Biochemist: The target is mitochondrial cytochrome c oxidase assembly factor 4 homolog, from Ecdysozoa.

Target sequence: MSADPHRRARVTRDEDEDEEEDPVEAMIAKTGCLEKHYAIQFCMADHKDWRKCQEQVKDFQHCITEHNKKKYQ

Starting nanobody, numbered sequentially: EVKLVESGGGLVQPGGSLRLSCAASGFIFDIFIMGWYRQTPGKQRDLVADITSRGTTNYGDSVKGRFTISRDNTKNTVYLQMNSLKPEDTAVYYCAAALFKGMPPIYWGQGTQVTVSS

This is the structural model for those sequences.
Amino acid sequence: MSADPHRRARVTRDEDEDEEEDPVEAMIAKTGCLEKHYAIQFCMADHKDWRKCQEQVKDFQHCITEHNKKKYQ
Amino acid sequence: EVKLVESGGGLVQPGGSLRLSCAASGFIFDIFIMGWYRQTPGKQRDLVADITSRGTTNYGDSVKGRFTISRDNTKNTVYLQMNSLKPEDTAVYYCAAALFKGMPPIYWGQGTQVTVSS
């Protein structure tokens, strides 16, 4: 039986009981790029191929590289 | 400035072991998929192993069972333990960082030579 794939695709605004923090997601949130990360996930849910989500990928990469420049300059 | 600095390469006899290290700086190590690639003269770089931010590993078929990738996020370092080395493992080994699975790495190291020879 394969692993349950629904962990990252949750889009809920009700009183969700799942409060487990994702350490990678928390690190991305500290960069200010979390919404761009989610945009990739939403696009991937629709297209299932990152090559069809290149605008979202480039936005996220740009956000991360700009954050790195500011933090490590 | 982003830097990936490989170390631990060298000359070793067949059946021997080496441990490669890659020290990373200038970027948020914890969110990257870190990997090792290798290249022989006249060929493209081949994936040897990678490890996701969450620690999930993936290996090329020719090294599975002999090589082990690991990472230490507190030291911004990724390792490749290479056991049971064969002459065919001779190559330049590169450390690399990618943001997303299946996406080409955006940061590369300078490479370290591994030579397996009598």
């Amino acid at each position: 039986m394969s692993a349950d794939p629904h962990r990252r695709a949750r889009v809920t605004r009700d009183e969700d009981e799942d409060e487990e923090e994702d350490p990678v997601e928390a690190m991305i949130a500290k960069t200010g790029c979390l919404e761009k990360h989610y945009a990739i996930q939403f696009c991937m849910a629709d297209h299932k191929d990152w090559r069809k989500c290149q605008e979202q990928v480039k936005d996220f990469q740009h956000c991360i590289t700009e954050h790195n420049k500011k933090k490590y300059q | 400035e982003v830097k990936l600095v490989e170390s631990g390469g060298g000359l070793v006899q067949p059946g021997g072991s080496l441990r490669l290290s890659c020290a990373a700086s200038g970027f948020i190590f914890d969110i990257f998929i870190m990997g090792w690639y290798r290249q022989t003269p006249g060929k493209q770089r081949d994936l040897v192993a990678d490890i996701t931010s969450r620690g999930t590993t993936n290996y090329g078929d020719s090294v599975k069972g002999r090589f082990t990738i690991s990472r230490d996020n507190t030291k911004n370092t990724v390792y490749l333990q290479m056991n049971s080395l064969k002459p065919e493992d001779t190559a330049v080994y590169y450390c690399a960082a990618a943001l997303f699975k299946g996406m080409p790495p955006i940061y590369w190291g300078q490479g370290t030579q591994v030579t397996v020879s009598s």

Structural biologist: All the structures and changes in binding here are computed rather than measured.

Biochemist: How does the first substitution, F100V in the binder's CDR3, alter the interaction?

Structural biologist: The starting design has no reliable pose, so F100's contacts are unknown. The predicted interaction is greatly enhanced, and this becomes the baseline. V100 rests against target V57 and F60, suggesting that a compact hydrophobic side chain fits where a ring is too bulky.

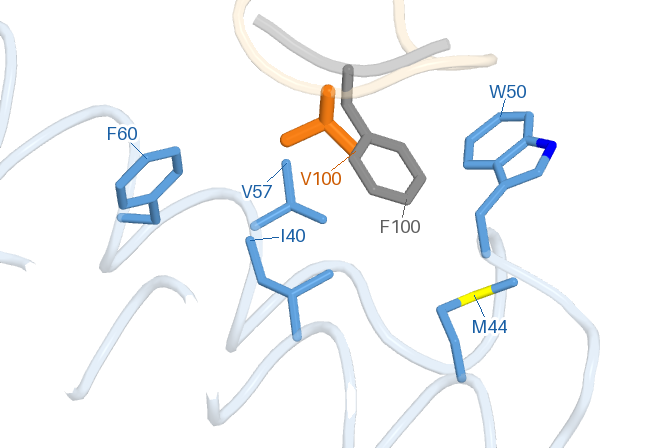
F100V, with the old side chain gray, the new one orange, and target I40, M44, W50, V57 and F60 blue. Only one of the repeated predictions is pictured each time, with dashes for its possible hydrogen bonds; the text follows the consensus of the predictions, so the two can differ.

Biochemist: Judge I28V, in the binder's CDR1: does binding drop?

Structural biologist: The isoleucine grazes target T31, H67, N68, K71 and Y72. Yes, predicted binding drops, so the baseline stays. V28 makes a backbone hydrogen bond to target N68, and binder S53 meets target V24, but binder F27 loses its backbone hydrogen bond to target Y72. The shorter side chain may let the loop shift.

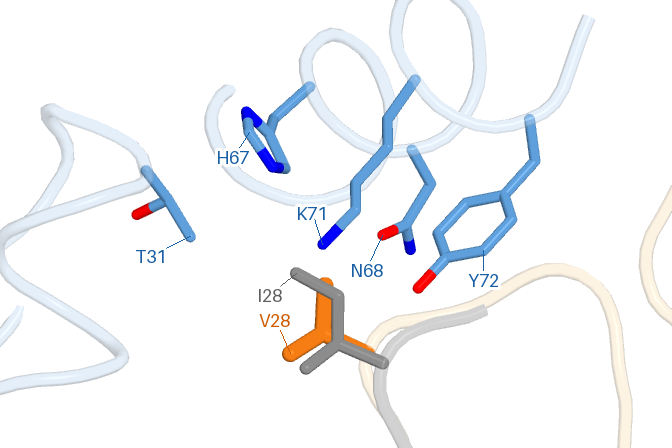
Binder I28V beside target T31, H67, N68, K71 and Y72.

Biochemist: Does pairing I28V with M103Y in CDR3 strengthen or weaken the complex?

Structural biologist: Binder I28 has those light contacts, while M103 lies against target W50 and V57. The pair greatly weakens the modelled complex and is dropped. No dependable pose emerges, so contacts cannot explain why.

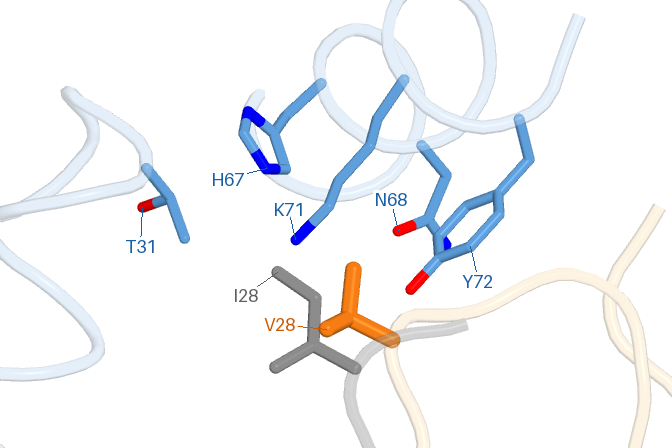
Binder I28V near target T31, H67, N68, K71 and Y72.

Biochemist: Is I28V with F32Y a poorer binder than the baseline?

Structural biologist: Besides the glancing contacts of binder I28, this involves F32, which leans on target I64. Yes, it is predicted to be far poorer, and neither substitution stays. Y32 keeps that contact, V28 touches target M27, and both hydrogen-bond to target N68, V28 through its backbone. Binder P104 also meets target W50. These gains leave the decline unexplained.

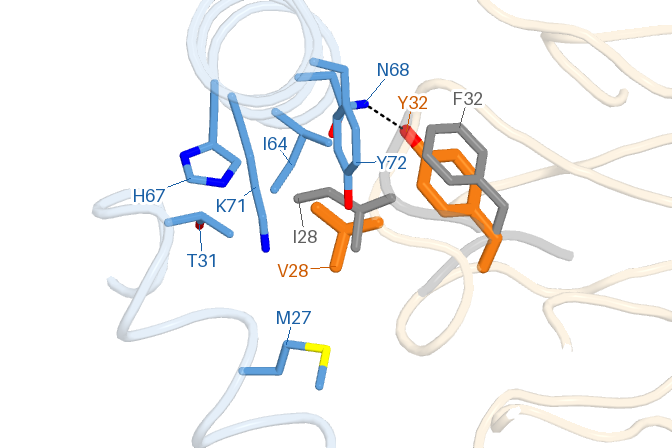
Binder I28V and F32Y with target M27, I64, N68 and their neighbours.

Biochemist: Should I28K with Y107N be considered a downgrade?

Structural biologist: Binder I28 only skims the target, as does Y107 at target T65 and N68. Yes, it is a large predicted downgrade, and the baseline stands. There is no trustworthy pose. Adding a charge or removing an aromatic ring could be responsible, but the effects cannot be separated.

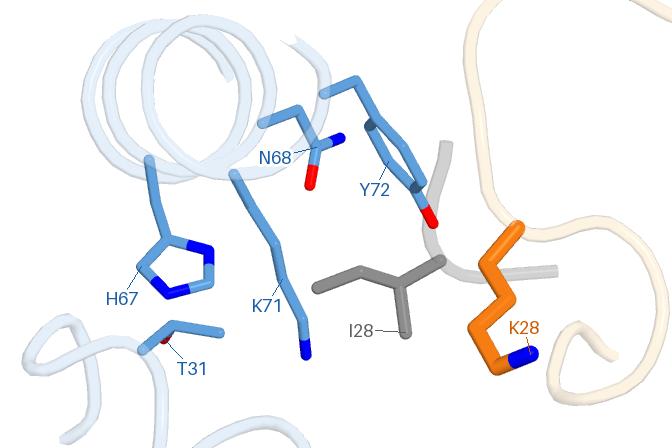
Binder I28K beside target T31, H67, N68, K71 and Y72.

Biochemist: How do D30L and M103Y together alter the interaction?

Structural biologist: Binder D30 sits against target M27, and M103 against target W50 and V57. The predicted interaction is enhanced, and both enter the baseline. L30 contacts target P23, while Y103 keeps methionine's partners, adds target Q54 and hydrogen-bonds to the W50 backbone. Binder I28 gains target M27, though F27 loses its bond to target Y72 and F32 eases away from target I64. Leucine plausibly suits this nonpolar patch better than aspartate, but neither substitution can take sole credit.

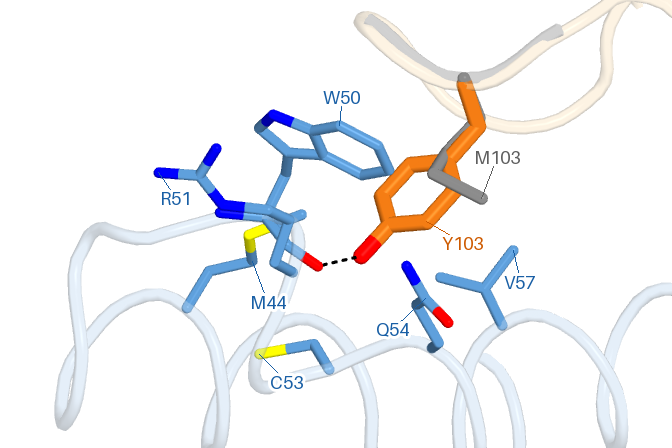
Binder M103Y among target W50, Q54, V57 and nearby residues.

Biochemist: Judge Y103G with I106D: does binding drop?

Structural biologist: Binder Y103 covers target W50, Q54 and V57, and I106 presses on target Q61. Yes, computed binding drops sharply, so both are discarded. G103 hardly reaches W50, and D106 hydrogen-bonds to Q61. Binder G102 and P104 pick up contacts with W50, but V100 loses target F60. Stripping away hydrophobic surface probably costs more than the new contacts return.

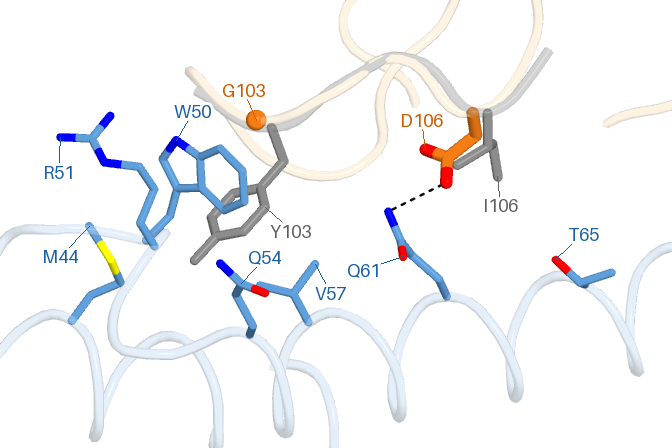
Binder Y103G and I106D with target W50, Q54, V57 and Q61.

Biochemist: Does I106D alone, replacing that isoleucine against target Q61, strengthen or weaken the complex?

Structural biologist: It weakens the predicted complex, so isoleucine stays. D106 again hydrogen-bonds to Q61. Binder F27 regains its bond to target Y72 and L30 reaches target M27, while G26 loses its backbone bond to target N68. Aspartate is costly to pull out of water, and a hydrogen bond may not repay that.

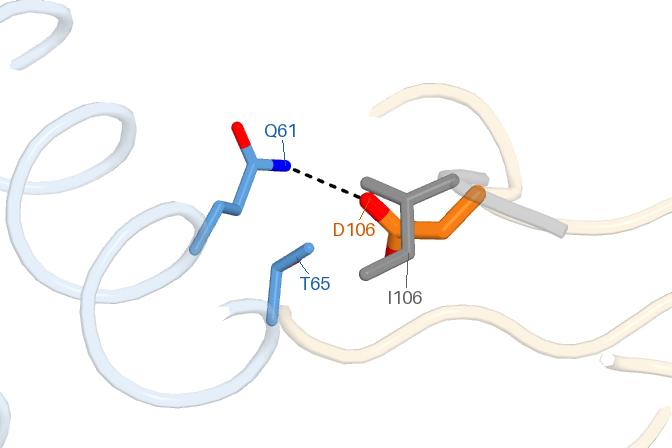
Binder I106D beside target Q61 and T65.

Biochemist: Is F32Y by itself a poorer binder than the baseline?

Structural biologist: Binder F32 now only brushes target I64. No, the variant is predicted to be about equivalent, and it is not adopted. Y32 is similarly peripheral, although binder I106 gains target T65. The added hydroxyl seems to have little to do in this baseline.

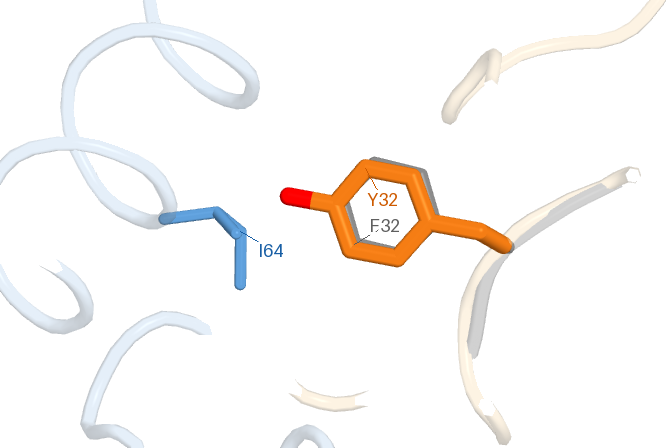
Binder F32Y next to target I64.

Biochemist: Would F27T with L99S count as a downgrade?

Structural biologist: Binder F27 lightly touches target N68 and Y72, whereas L99 nestles against target F60, Q61 and I64. Yes, it is a severe predicted downgrade and is set aside. No convincing pose remains. Small, polar serine probably cannot replace leucine's packing, though losing the F27 ring may also matter.

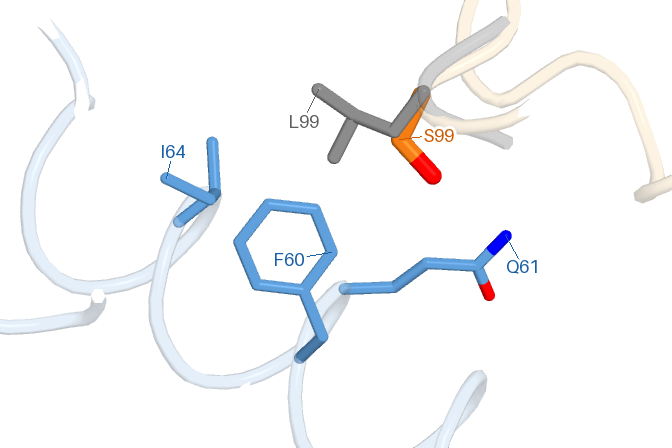
Binder L99S, laid onto the earlier design's pose, with target F60, Q61 and I64.

Biochemist: What do R54Y, in CDR2, and Y103V do to the interaction?

Structural biologist: Binder R54 has no consistent partner, while Y103 contacts target W50, Q54 and V57. The predicted interaction is enhanced, and both join the baseline. Y54 lies against target D22 and V24 and hydrogen-bonds to D22, while V103 retains W50 and V57. The backbones of binder F27 and G102 bond to target Y72 and W50 respectively. Binder I28 gains target K71, and V100 loses target V57. Tyrosine may supply a new anchor while valine suffices at 103, but their contributions are not isolated.

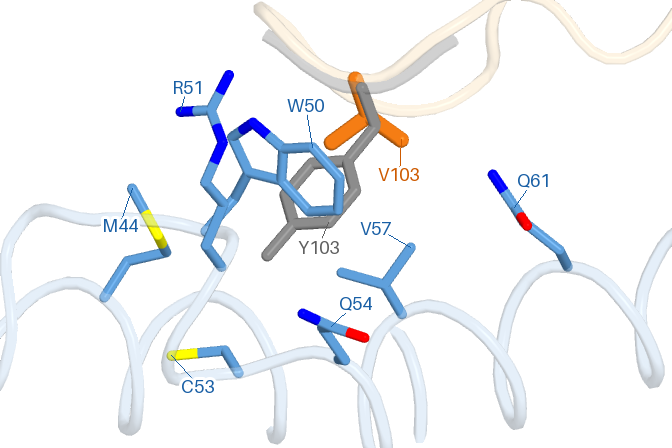
Binder Y103V with target W50, Q54, V57 and surrounding residues.

Biochemist: Judge F27Q with V100W: does binding fall?

Structural biologist: Binder F27 has its backbone bond to target Y72, and V100 sits against target I40 and F60. Yes, predicted binding falls steeply, and the baseline holds. The variant cannot be placed reliably. Crowding by tryptophan would fit the earlier result with phenylalanine at 100, although F27Q could contribute.

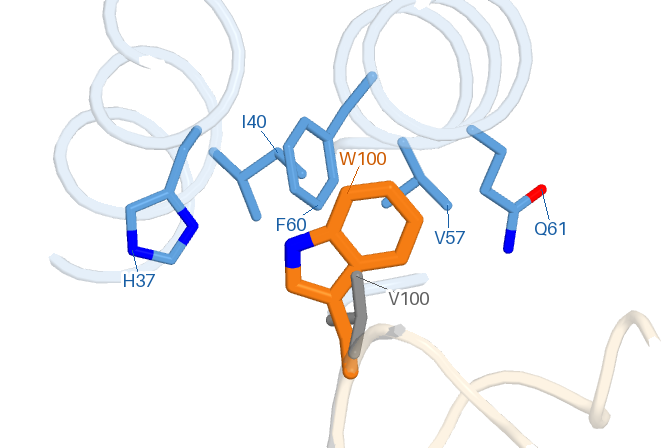
Binder V100W, superimposed on the earlier design's pose, near target I40, V57 and F60.

Biochemist: Do the binder substitutions I28L and I31M strengthen or weaken the complex?

Structural biologist: Binder I28 contacts target M27 and K71, and binder I31 contacts the target's V24, M27, I28 and I64. They weaken the modelled complex and are not kept. L28 trades target M27 for Y72, and M31 trades target V24 for T31. Both remain hydrophobic, so side-chain shape probably matters at one or both positions.

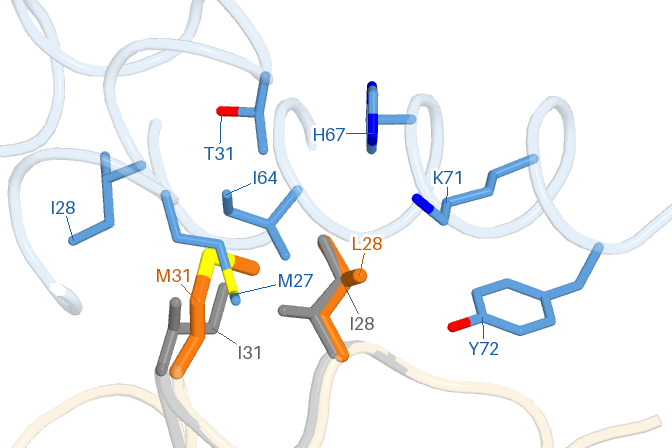
Binder I28L and I31M with the target's M27, I28, T31, I64, K71 and Y72.

Biochemist: Is Y54Q with V103I a poorer binder than the baseline?

Structural biologist: Binder Y54 engages target D22 and V24, and V103 engages target W50 and V57. Yes, it is expected to be much poorer, so neither carries forward. I103 keeps valine's partners, but Q54 only skims target D22, P23 and V24, and binder I31 loses V24. That points toward the missing tyrosine, without clearing V103I.

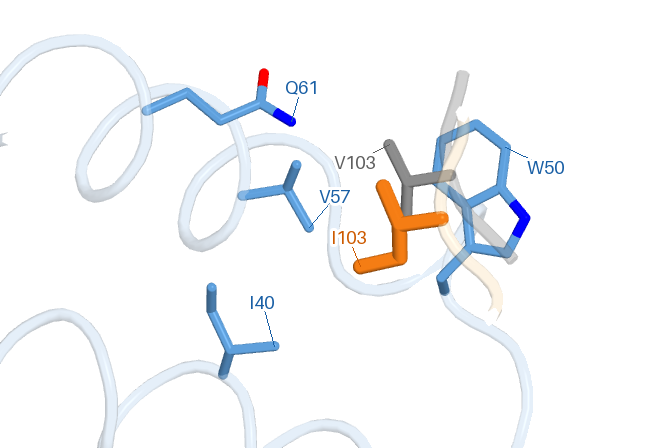
Binder V103I beside target I40, W50, V57 and Q61.

Biochemist: Should we regard G26Y with V103A as a downgrade?

Structural biologist: Binder G26 bonds through its backbone to target N68, and V103 rests on target W50 and V57. Yes, it is a major predicted downgrade, leaving the baseline unchanged. Without a credible pose, I can only suggest that position 26 needs glycine's flexibility, or that alanine covers too little surface.

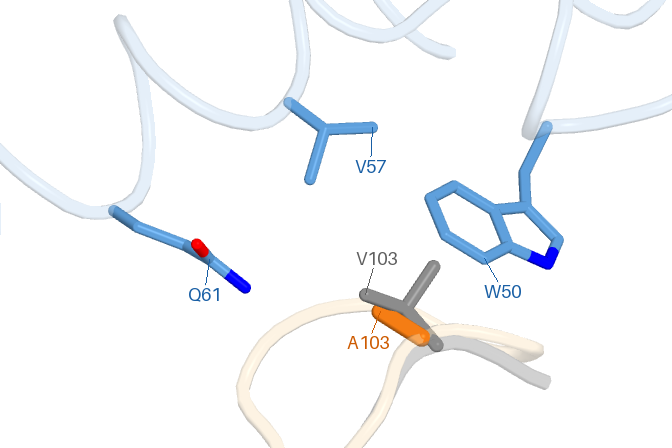
Binder V103A, laid onto the earlier design's pose, with target W50, V57 and Q61.

Biochemist: How does the round combining Y54M and L99W alter the interaction?

Structural biologist: Binder Y54 holds target D22 and V24, and L99 meets target F60, Q61 and I64. The predicted interaction is greatly diminished, and both are rejected. No clear pose is found. Methionine lacks tyrosine's hydroxyl and tryptophan may crowd the target helix, so either could be responsible.

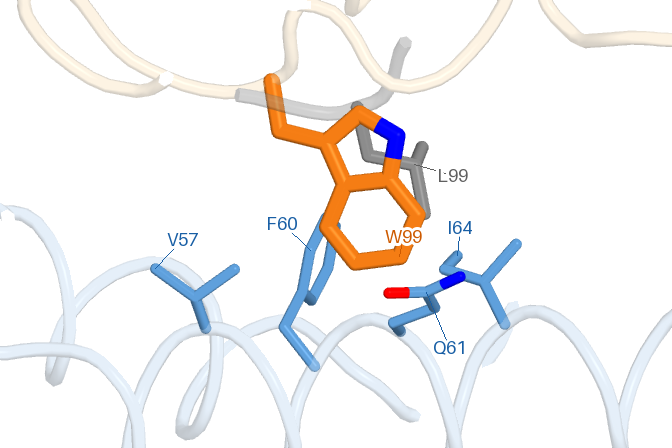
Binder L99W near target V57, F60, Q61 and I64.

Biochemist: Does binder I28Y, replacing the isoleucine against target M27 and K71, strengthen or weaken the complex?

Structural biologist: It greatly weakens the predicted complex, so isoleucine remains. Y28 keeps both partners, adds target T31, H67 and Y72, and hydrogen-bonds to H67. Yet binder F27 loses its backbone bond to Y72. The ring may displace the loop, despite touching more of the target.

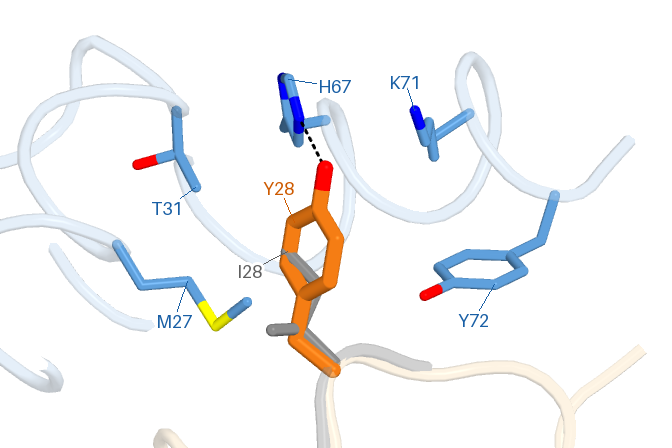
Binder I28Y among target M27, T31, H67, K71 and Y72.

Biochemist: Which design is best overall?

Structural biologist: The one carrying F100V, D30L, R54Y and M103V, the last reached by way of tyrosine. It has a confidently modelled interface and is predicted to bind far better than the start.

Final sequence: EVKLVESGGGLVQPGGSLRLSCAASGFIFLIFIMGWYRQTPGKQRDLVADITSYGTTNYGDSVKGRFTISRDNTKNTVYLQMNSLKPEDTAVYYCAAALVKGVPPIYWGQGTQVTVSS

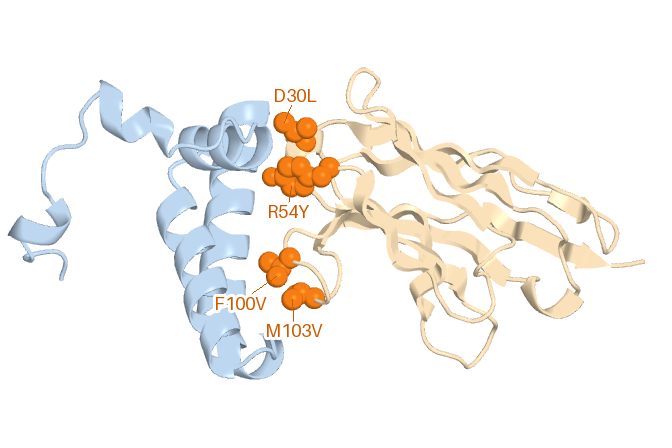
The whole final complex, with the target pale blue, the binder pale orange, and side chains that differ from the start as orange spheres.

Biochemist: What does this target want from a binder?

Structural biologist: The predictions favor well-fitted hydrophobic side chains against its helices. In CDR3, that means L99 on target F60, Q61 and I64, compact V100 on target I40 and F60, V103 and P104 on target W50, and I106 on target Q61. In CDR1, they favor isoleucines at 28 and 31 and leucine at 30, gathered around target M27. In CDR2, Y54 offers a ring for target V24 and a hydrogen bond for target D22. The backbones of binder G26, F27 and G102 add bonds to target N68, Y72 and W50 respectively.

They disfavor phenylalanine at binder position 100, valine or tyrosine at 28, and aspartate at 106. Paired substitutions also caution, less conclusively, against tryptophan at 100, shrinking 103 below valine, and replacing G26, F27, Y54 or L99. Above all, they argue against giving up a snug nonpolar fit just to gain a hydrogen bond.